The starting design is an 89-residue helical minibinder, modelled with its second helix lying across a lipocalin-like protein from Bacteroidota. All structures and binding outcomes here come from computation, not experiment.

Target: MKYLPFIAIAMSLLSCSQQQEASSAATSTSPLTGTWKLLSAKSIQGKDTTITAPVAGQETIKIFNDSYFAFFTHDLNHGADSTATYGSGSGTYTLVKDVYSEHLEYCSYRGWENKDFSFVMQVSKDTITQSGIEKIDSLNINHEIVETYVRIR

Starting design: NEELEKQVDKLIKQSKKLLKEAKKKAKGQEHKRKAFNLFLDTAQLAYEVKEAMKNADKMSDEQYSAKLKGWRADGRRIKAKLEALLAAQ

Folding the sequences together gives this model.
């Protein structure tokens, strides 16, 4: 037998059984489903760290269903302040073990559209920590991002 | 238009330099965050202008005029933010 004996095969069968036990395929099996608030974010280039969230008077939420995500970053004063911002993005995602992959189909930053990103994501019941490289050569963007979210629904 | 693309390229170079200098001088996190966001805004404007120029034959004169008005307004706003951050360095 190869380097993957009975134990590896049994774990594969248990994984298939767990998928079947998650009722109809893919529908409520994602631990990400729900609404999450961005707690903190940073951009890392070499030794340099820039904290990009939290920002006073601003909020980011991210919403998942079983295969789609949407995020919204906005001010908390309905656009009344000169510093008001608003941005959003949406697309499809997968989560396989700790590898989160998304296709960002639509984004208010139009240069991010139709881009694929993969991150390491650690998911608990109430917390996401997501990290990885965001690279878009056409925009000269290449940095590590680290984001932490808390579940609010 | 080549003059618009030249102006946008200048803005993105200035915003990148500002961001690099803010990191090198160990500026406070709020200053660095503003510099980072300014760079993102400039990159977005550069993308929009460059994509439009690739597809110029698909735009009516009215569509182009409306986009140009918006890009000039965005460029003025970005330039004002750049000048404010440079004065704060």
């Amino acid at each position: 037998m190869k380097y993957l004996p009975f134990i590896a095969i049994a774990m594969s069968l248990l994984s298939c059984s767990q998928q079947q036990e998650a009722s109809s395929a893919a529908t409520s099996t994602s631990p990400l489903t729900g609404t999450w608030k961005l707690l903190s974010a940073k951009s890392i280039q070499g030794k340099d760290t820039t904290i990009t969230a939290p920002v006073a008077g601003q909020e980011t939420i991210k919403i998942f269903n079983d295969s789609y995500f949407a995020f919204f970053t906005h001010d908390l004063n309905h656009g009344a302040d000169s510093t008001a911002t608003y941005g959003s993005g949406s697309g499809t995602y997968t989560l396989v073990k700790d590898v989160y992959s998304e296709h960002l189909e639509y984004c208010s930053y139009r240069g991010w559209e139709n881009k694929d990103f993969s991150f390491v994501m650690q998911v608990s019941k109430d917390t996401i920590t997501q990290s990885g490289i965001e690279k878009i050569d056409s925009l000269n963007i290449n940095h590590e991002i680290v984001e932490t979210y808390v579940r609010i629904r | 238009n080549e003059e618009l693309e030249k102006q946008v390229d200048k803005l993105i170079k200035q915003s990148k330099k500002l961001l690099k200098e803010a990191k090198k001088k160990a500026k406070g996190q709020e200053h660095k965050r503003k510099a980072f966001n300014l760079f993102l805004d400039t990159a977005q404007l550069a993308y929009e202008v460059k994509e439009a120029m690739k597809n110029a034959d698909k735009m009516s004169d009215e569509q182009y005029s409306a986009k140009l008005k918006g890009w000039r307004a965005d460029g003025r706003r970005i330039k004002a933010k750049l000048e404010a951050l440079l004065a704060a360095q």

Early in that helix, binder Gln29, Lys32, Arg33 and Phe36 meet the target's strands, chiefly Thr49 to Thr52. Further along, binder Leu40, Asp41, Gln44 and Tyr47 cover a patch formed by target Tyr109, Arg110, Gly111, Trp112 and Leu139. Each trial makes replacements in the best binder so far, called the parent.

Trial 1 makes Lys32Leu, replacing a lysine that rests against target Thr50 and hydrogen-bonds to the Thr49 backbone. Predicted affinity is much lower, and no reliable binding arrangement emerges. Leucine's side chain cannot donate a hydrogen bond and probably suits this polar strand edge poorly.

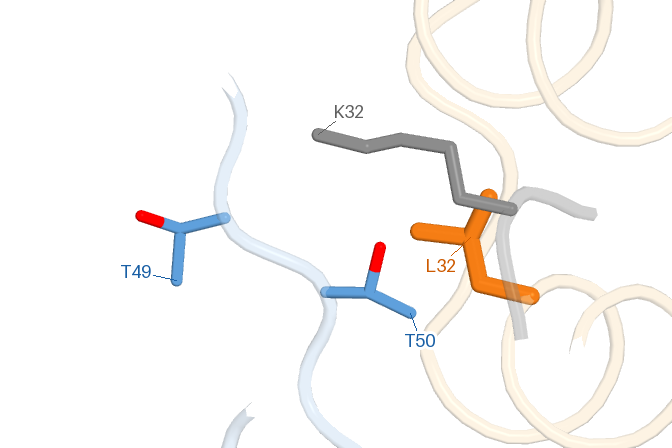
Lys32Leu beside target Thr49 and Thr50, with the old side chain gray, the new one orange and target residues blue. In every panel, a dashed line is a polar contact in that particular model; the text goes by what most predictions agree on, which may be fewer bonds.

Trial 2 pairs Gln44Trp with Tyr47Trp. The glutamine touches target Tyr109 and hydrogen-bonds to the backbone of Arg110 and Gly111, while the tyrosine lies against target Arg110, Gly111 and Leu139. The pair comes out far behind in the prediction, with its placement uncertain. Two indole rings may be too bulky here, though neither can be blamed individually.

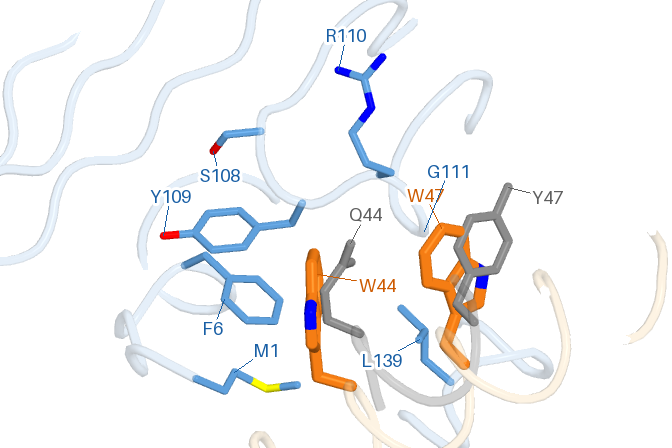
Gln44Trp and Tyr47Trp with target Tyr109, Arg110, Gly111 and Leu139.

Trial 3 combines Phe36Gln and Asp41Ala. The phenylalanine sits on target Ser43, Thr52 and His143, and the aspartate hydrogen-bonds to target Tyr109. Computed binding is about unchanged, so the parent stays. Gln36 only grazes the strands and Ala41 has no lasting contact. Binder Lys23, Lys32 and Arg33 also lose contacts, while Phe39 gains target Ile141. These mostly weakened contacts do not explain the tie, but neither original side chain appears indispensable.

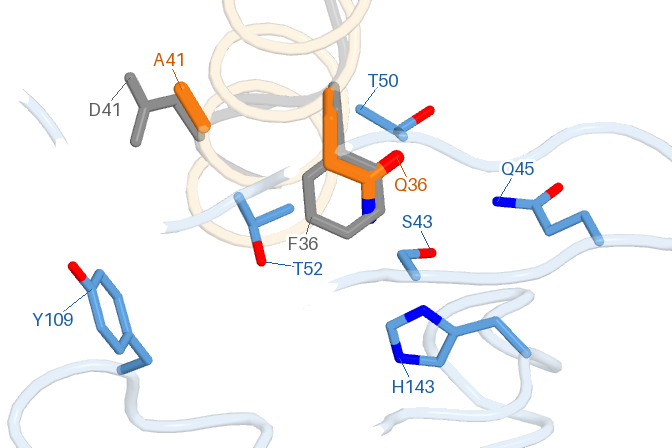
Phe36Gln and Asp41Ala with target Ser43, Thr52, Tyr109 and His143.

Trial 4 tests Gln44Tyr alone, at the residue bonded to the backbone of target Arg110 and Gly111. Computed binding goes down, and the binder cannot be placed reliably. An aromatic ring probably cannot fit where the amide makes those hydrogen bonds.

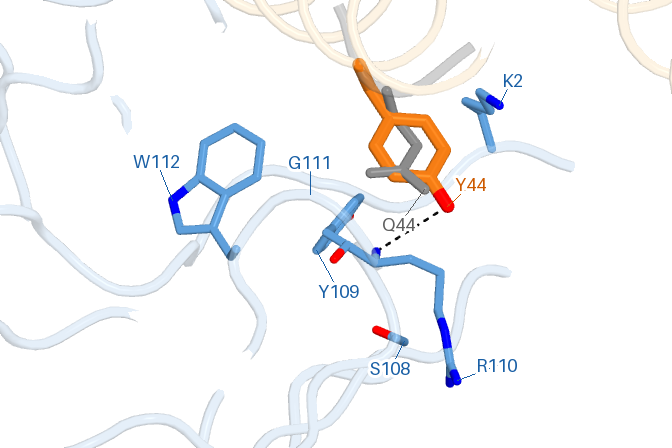
Gln44Tyr beside target Ser108 through Trp112.

Trial 5, Ala43Leu, enlarges a side chain that just brushes target Leu139. Predicted affinity is far lower. There is no dependable model of the complex, but leucine may be too long for the space between helix and target.

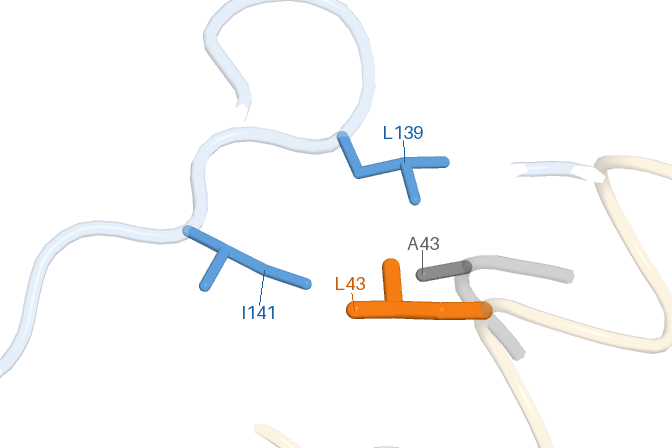
Ala43Leu near target Leu139 and Ile141.

Trial 6 brings together Asn37His, Phe39Lys and Met53Ile, all in the second helix. Of the old residues, only the phenylalanine has a steady partner, target Asn140. This design comes out ahead in the prediction and becomes the parent. His37 reaches target Pro5, Lys39 skims target Gln45 and Asn140, and Ile53 stays off the interface, while binder Lys23 no longer rests on target Asp48. The histidine contact or a more polar rim may help, but the replacements' effects cannot be separated.

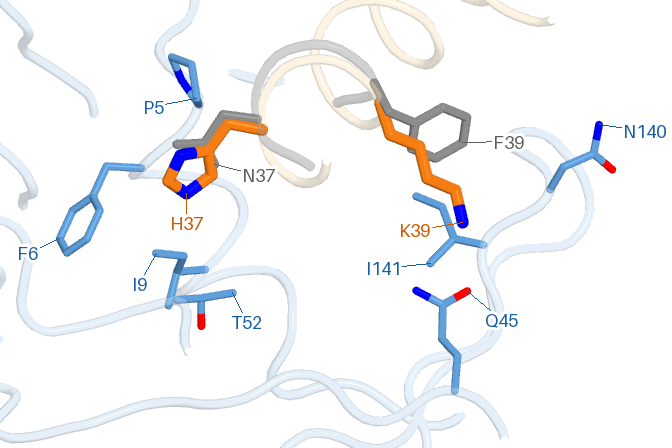
Phe39Lys and Asn37His with target Pro5, Gln45, Asn140 and Ile141.

Trial 7 makes Ala43Val, at the light contact with target Leu139, and Trp71Tyr, at a third-helix position with no stable target contact. Predicted affinity is higher, and both replacements carry forward. Val43 nestles against target Trp112 and Leu139, while Tyr71 remains out of contact. Valine plausibly fills a hydrophobic gap that leucine overfills, although a contribution from Tyr71 cannot be excluded.

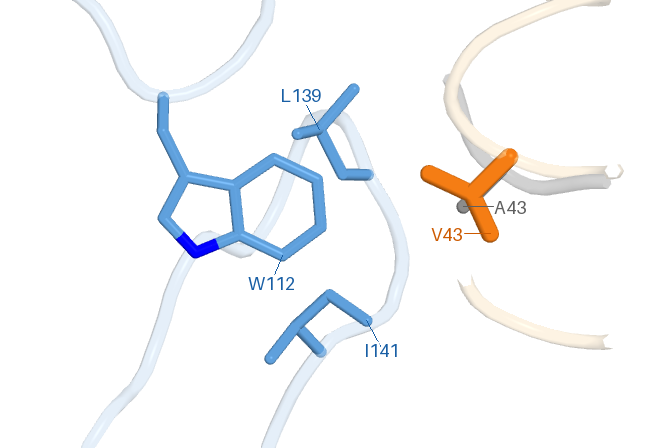
Ala43Val with target Trp112, Leu139 and Ile141.

Trial 8 joins Phe36Ser to Glu48Pro, replacing the ring on target Ser43, Thr52 and His143 and a glutamate that only grazes target Arg110. Computed binding goes down sharply, leaving no trustworthy arrangement. Proline probably disrupts the binding helix, and serine may leave a hollow over the strands.

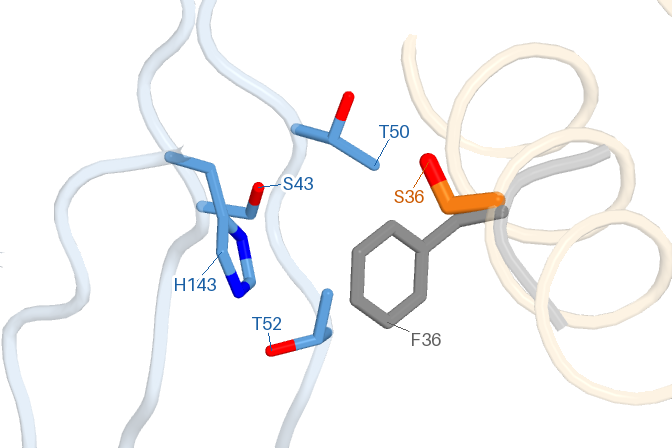
Phe36Ser, laid onto the parent's pose, with target Ser43, Thr50, Thr52 and His143.

Trial 9 makes Leu40Tyr, Asp41Leu and Gln44Ile. All the old residues contact target Tyr109, with the leucine also touching Trp112 and the glutamine bonding to the target backbone. The variant comes out far behind in the prediction. The binder shifts, and Tyr40 meets target Trp112 and Ile141 while hydrogen-bonding to Glu134 and His143. Leu41 touches target Tyr3, and Ile44 keeps only target Tyr109. The new bonds apparently cannot offset losing the old ones, along with contacts from binder Gln29, Arg33 and Val43.

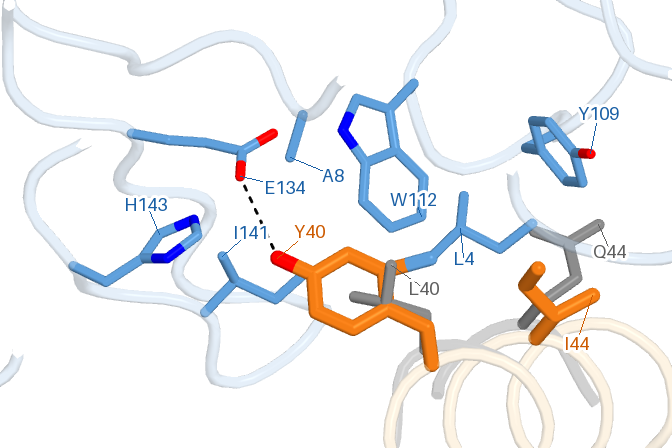
Leu40Tyr and Gln44Ile with target Tyr109, Trp112, Glu134, Ile141 and His143.

Trial 10 applies Phe36Ile and Asp41Tyr to the ring over the target's strands and the hydrogen-bond partner of target Tyr109. Predicted affinity is much lower, with no convincing placement. Since glutamine and alanine are tolerated here in trial 3, the likelier problem is what is added: a branched isoleucine, a bulky tyrosine, or both.

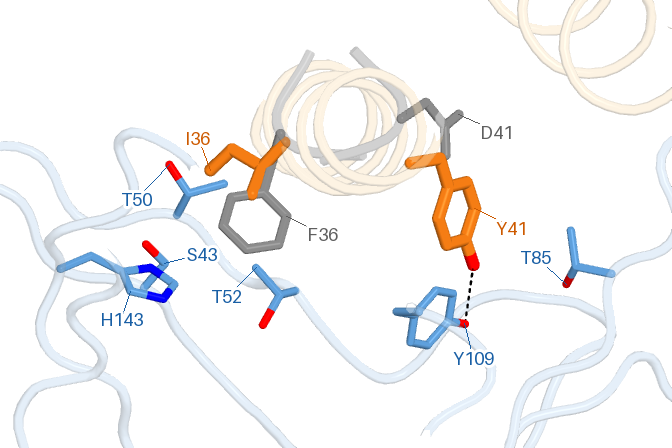
Phe36Ile and Asp41Tyr with target Ser43, Thr52, Tyr109 and His143.

Trial 11 combines Phe36Ile with Tyr47Phe and Glu48Ser. Besides the strand contact, this alters the tyrosine on target Arg110, Gly111 and Leu139 and the glutamate near Arg110. Computed binding goes down steeply, and the binder's position is unresolved. Isoleucine at 36 is a suspect shared with trial 10, but losing the tyrosine hydroxyl or the negative charge could also matter.

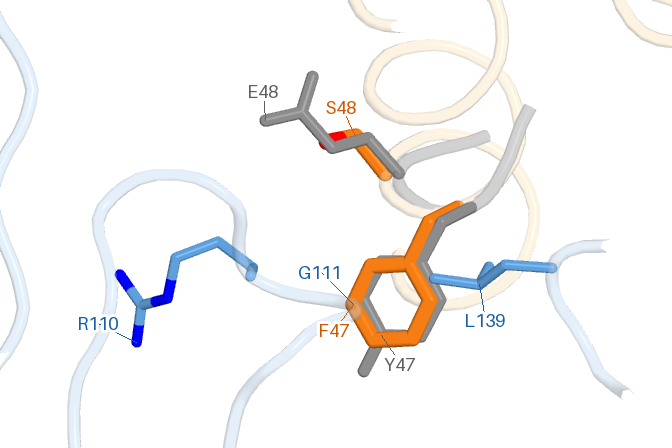
Tyr47Phe and Glu48Ser with target Arg110, Gly111 and Leu139.

Trial 12 makes Lys32Gln, Lys39Leu and Asp41Ala. In this parent, Lys32 forms a salt bridge with target Asp48 and touches Thr50, Lys39 skims target Gln45, Asn140 and Ile141, and Asp41 bonds to target Tyr109. The design lands far behind in the prediction, without a reliable docking arrangement. Because Asp41Ala is tolerated in trial 3, the missing salt bridge is a plausible cause, though it is not isolated.

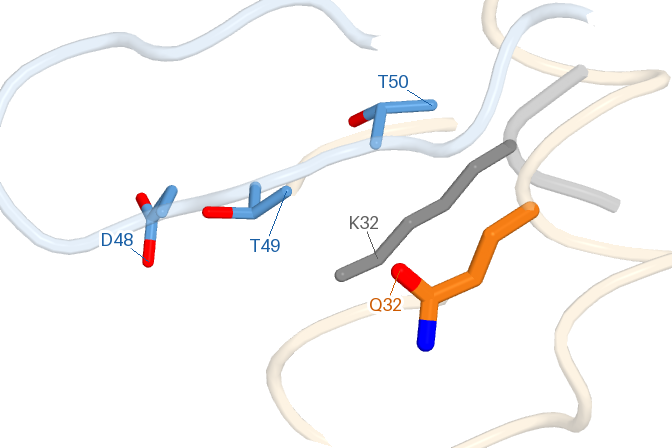
Lys32Gln beside target Asp48, Thr49 and Thr50.

Trial 13, Gln44Asn, shortens the side chain that touches target Tyr109 and Arg110 and bonds to the Arg110 and Gly111 backbone. Computed binding goes up, making this the parent. Asn44 keeps those hydrogen bonds and the Tyr109 contact, and binder Glu48 now settles against target Arg110. The shorter amide may let the helix sit more snugly.

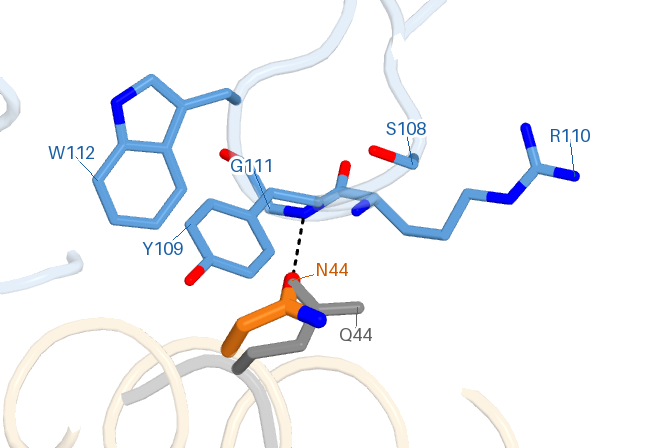
Gln44Asn beside target Ser108 through Trp112.

Trial 14 pairs Lys32Met with Glu48Val, replacing the lysine on target Asp48 and Thr50 and the glutamate on target Arg110. Predicted affinity is lower. Val48 keeps its contact, but Met32 merely brushes target Thr50, and binder Gln29 loses its hydrogen bonds to the target backbone. Binder Lys23 takes over the salt bridge and Phe36 gains target Thr50, apparently too little to repair the hold on the strand.

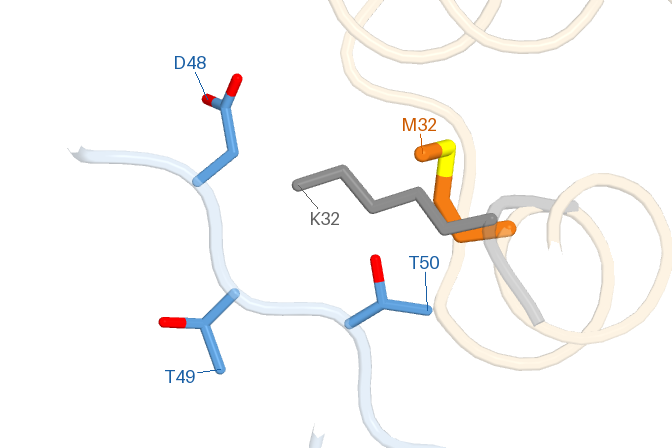
Lys32Met beside target Asp48, Thr49 and Thr50.

Trial 15 makes Leu40Tyr, Tyr47Leu and Glu48Tyr, at residues that together cover target Tyr109 through Trp112 and Leu139. It comes out far behind in the prediction. Tyr40 again bonds to target Glu134 and His143 amid broad contacts, and Tyr48 rests on target Arg110, but Leu47 retains only target Leu139. Binder Val43 loses target Trp112, and Asn44 loses its bond to target Gly111. As in trial 9, tyrosine at 40 may gain contacts at its neighbours' expense.

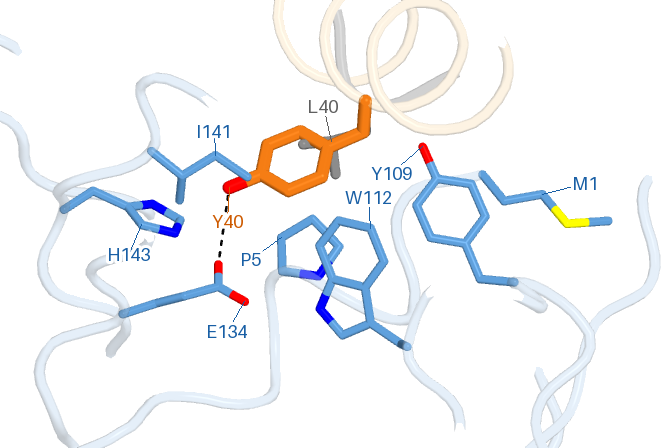
Leu40Tyr with target Pro5, Tyr109, Trp112, Glu134, Ile141 and His143.

The best design is that of trial 13, with much higher predicted affinity than the start and a confidently modelled interface. It carries Asn37His, Phe39Lys, Ala43Val, Gln44Asn, Met53Ile and Trp71Tyr.

Final design: NEELEKQVDKLIKQSKKLLKEAKKKAKGQEHKRKAFHLKLDTVNLAYEVKEAIKNADKMSDEQYSAKLKGYRADGRRIKAKLEALLAAQ

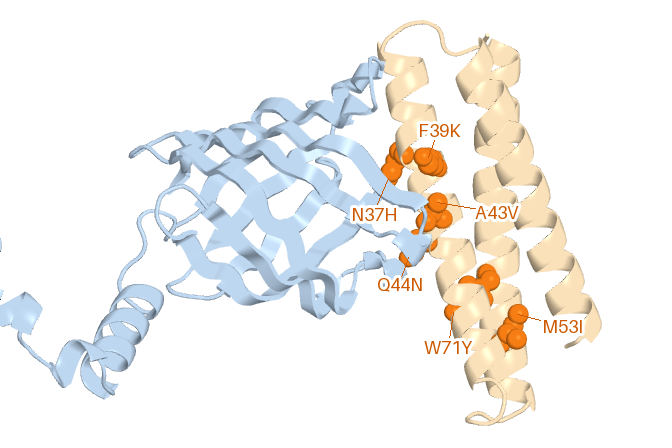
The final complex, with the target pale blue, the binder pale orange and side chains that differ from the start as orange spheres.

Against this target, the predictions favor a helix with polar anchors flanking a compact hydrophobic centre. At one end, binder Gln29 bonds to the strand backbone and a positive Lys32 pairs with target Asp48. At the other, a short amide, Asn44, bonds to the backbone of target Arg110 and Gly111, supported by binder Tyr47 and Glu48. Between them, modestly sized Leu40 and Val43 fit against target Tyr109, Trp112 and Leu139. Binder Phe36 and Asp41 complete the interface, though glutamine and alanine together are tolerated there. The predictions disfavor leucine at 32 or 43 and aromatic rings at 44. On the weaker evidence of combined replacements, they also argue against other uncharged residues at 32, isoleucine at 36, tyrosine at 40 and proline within the binding helix.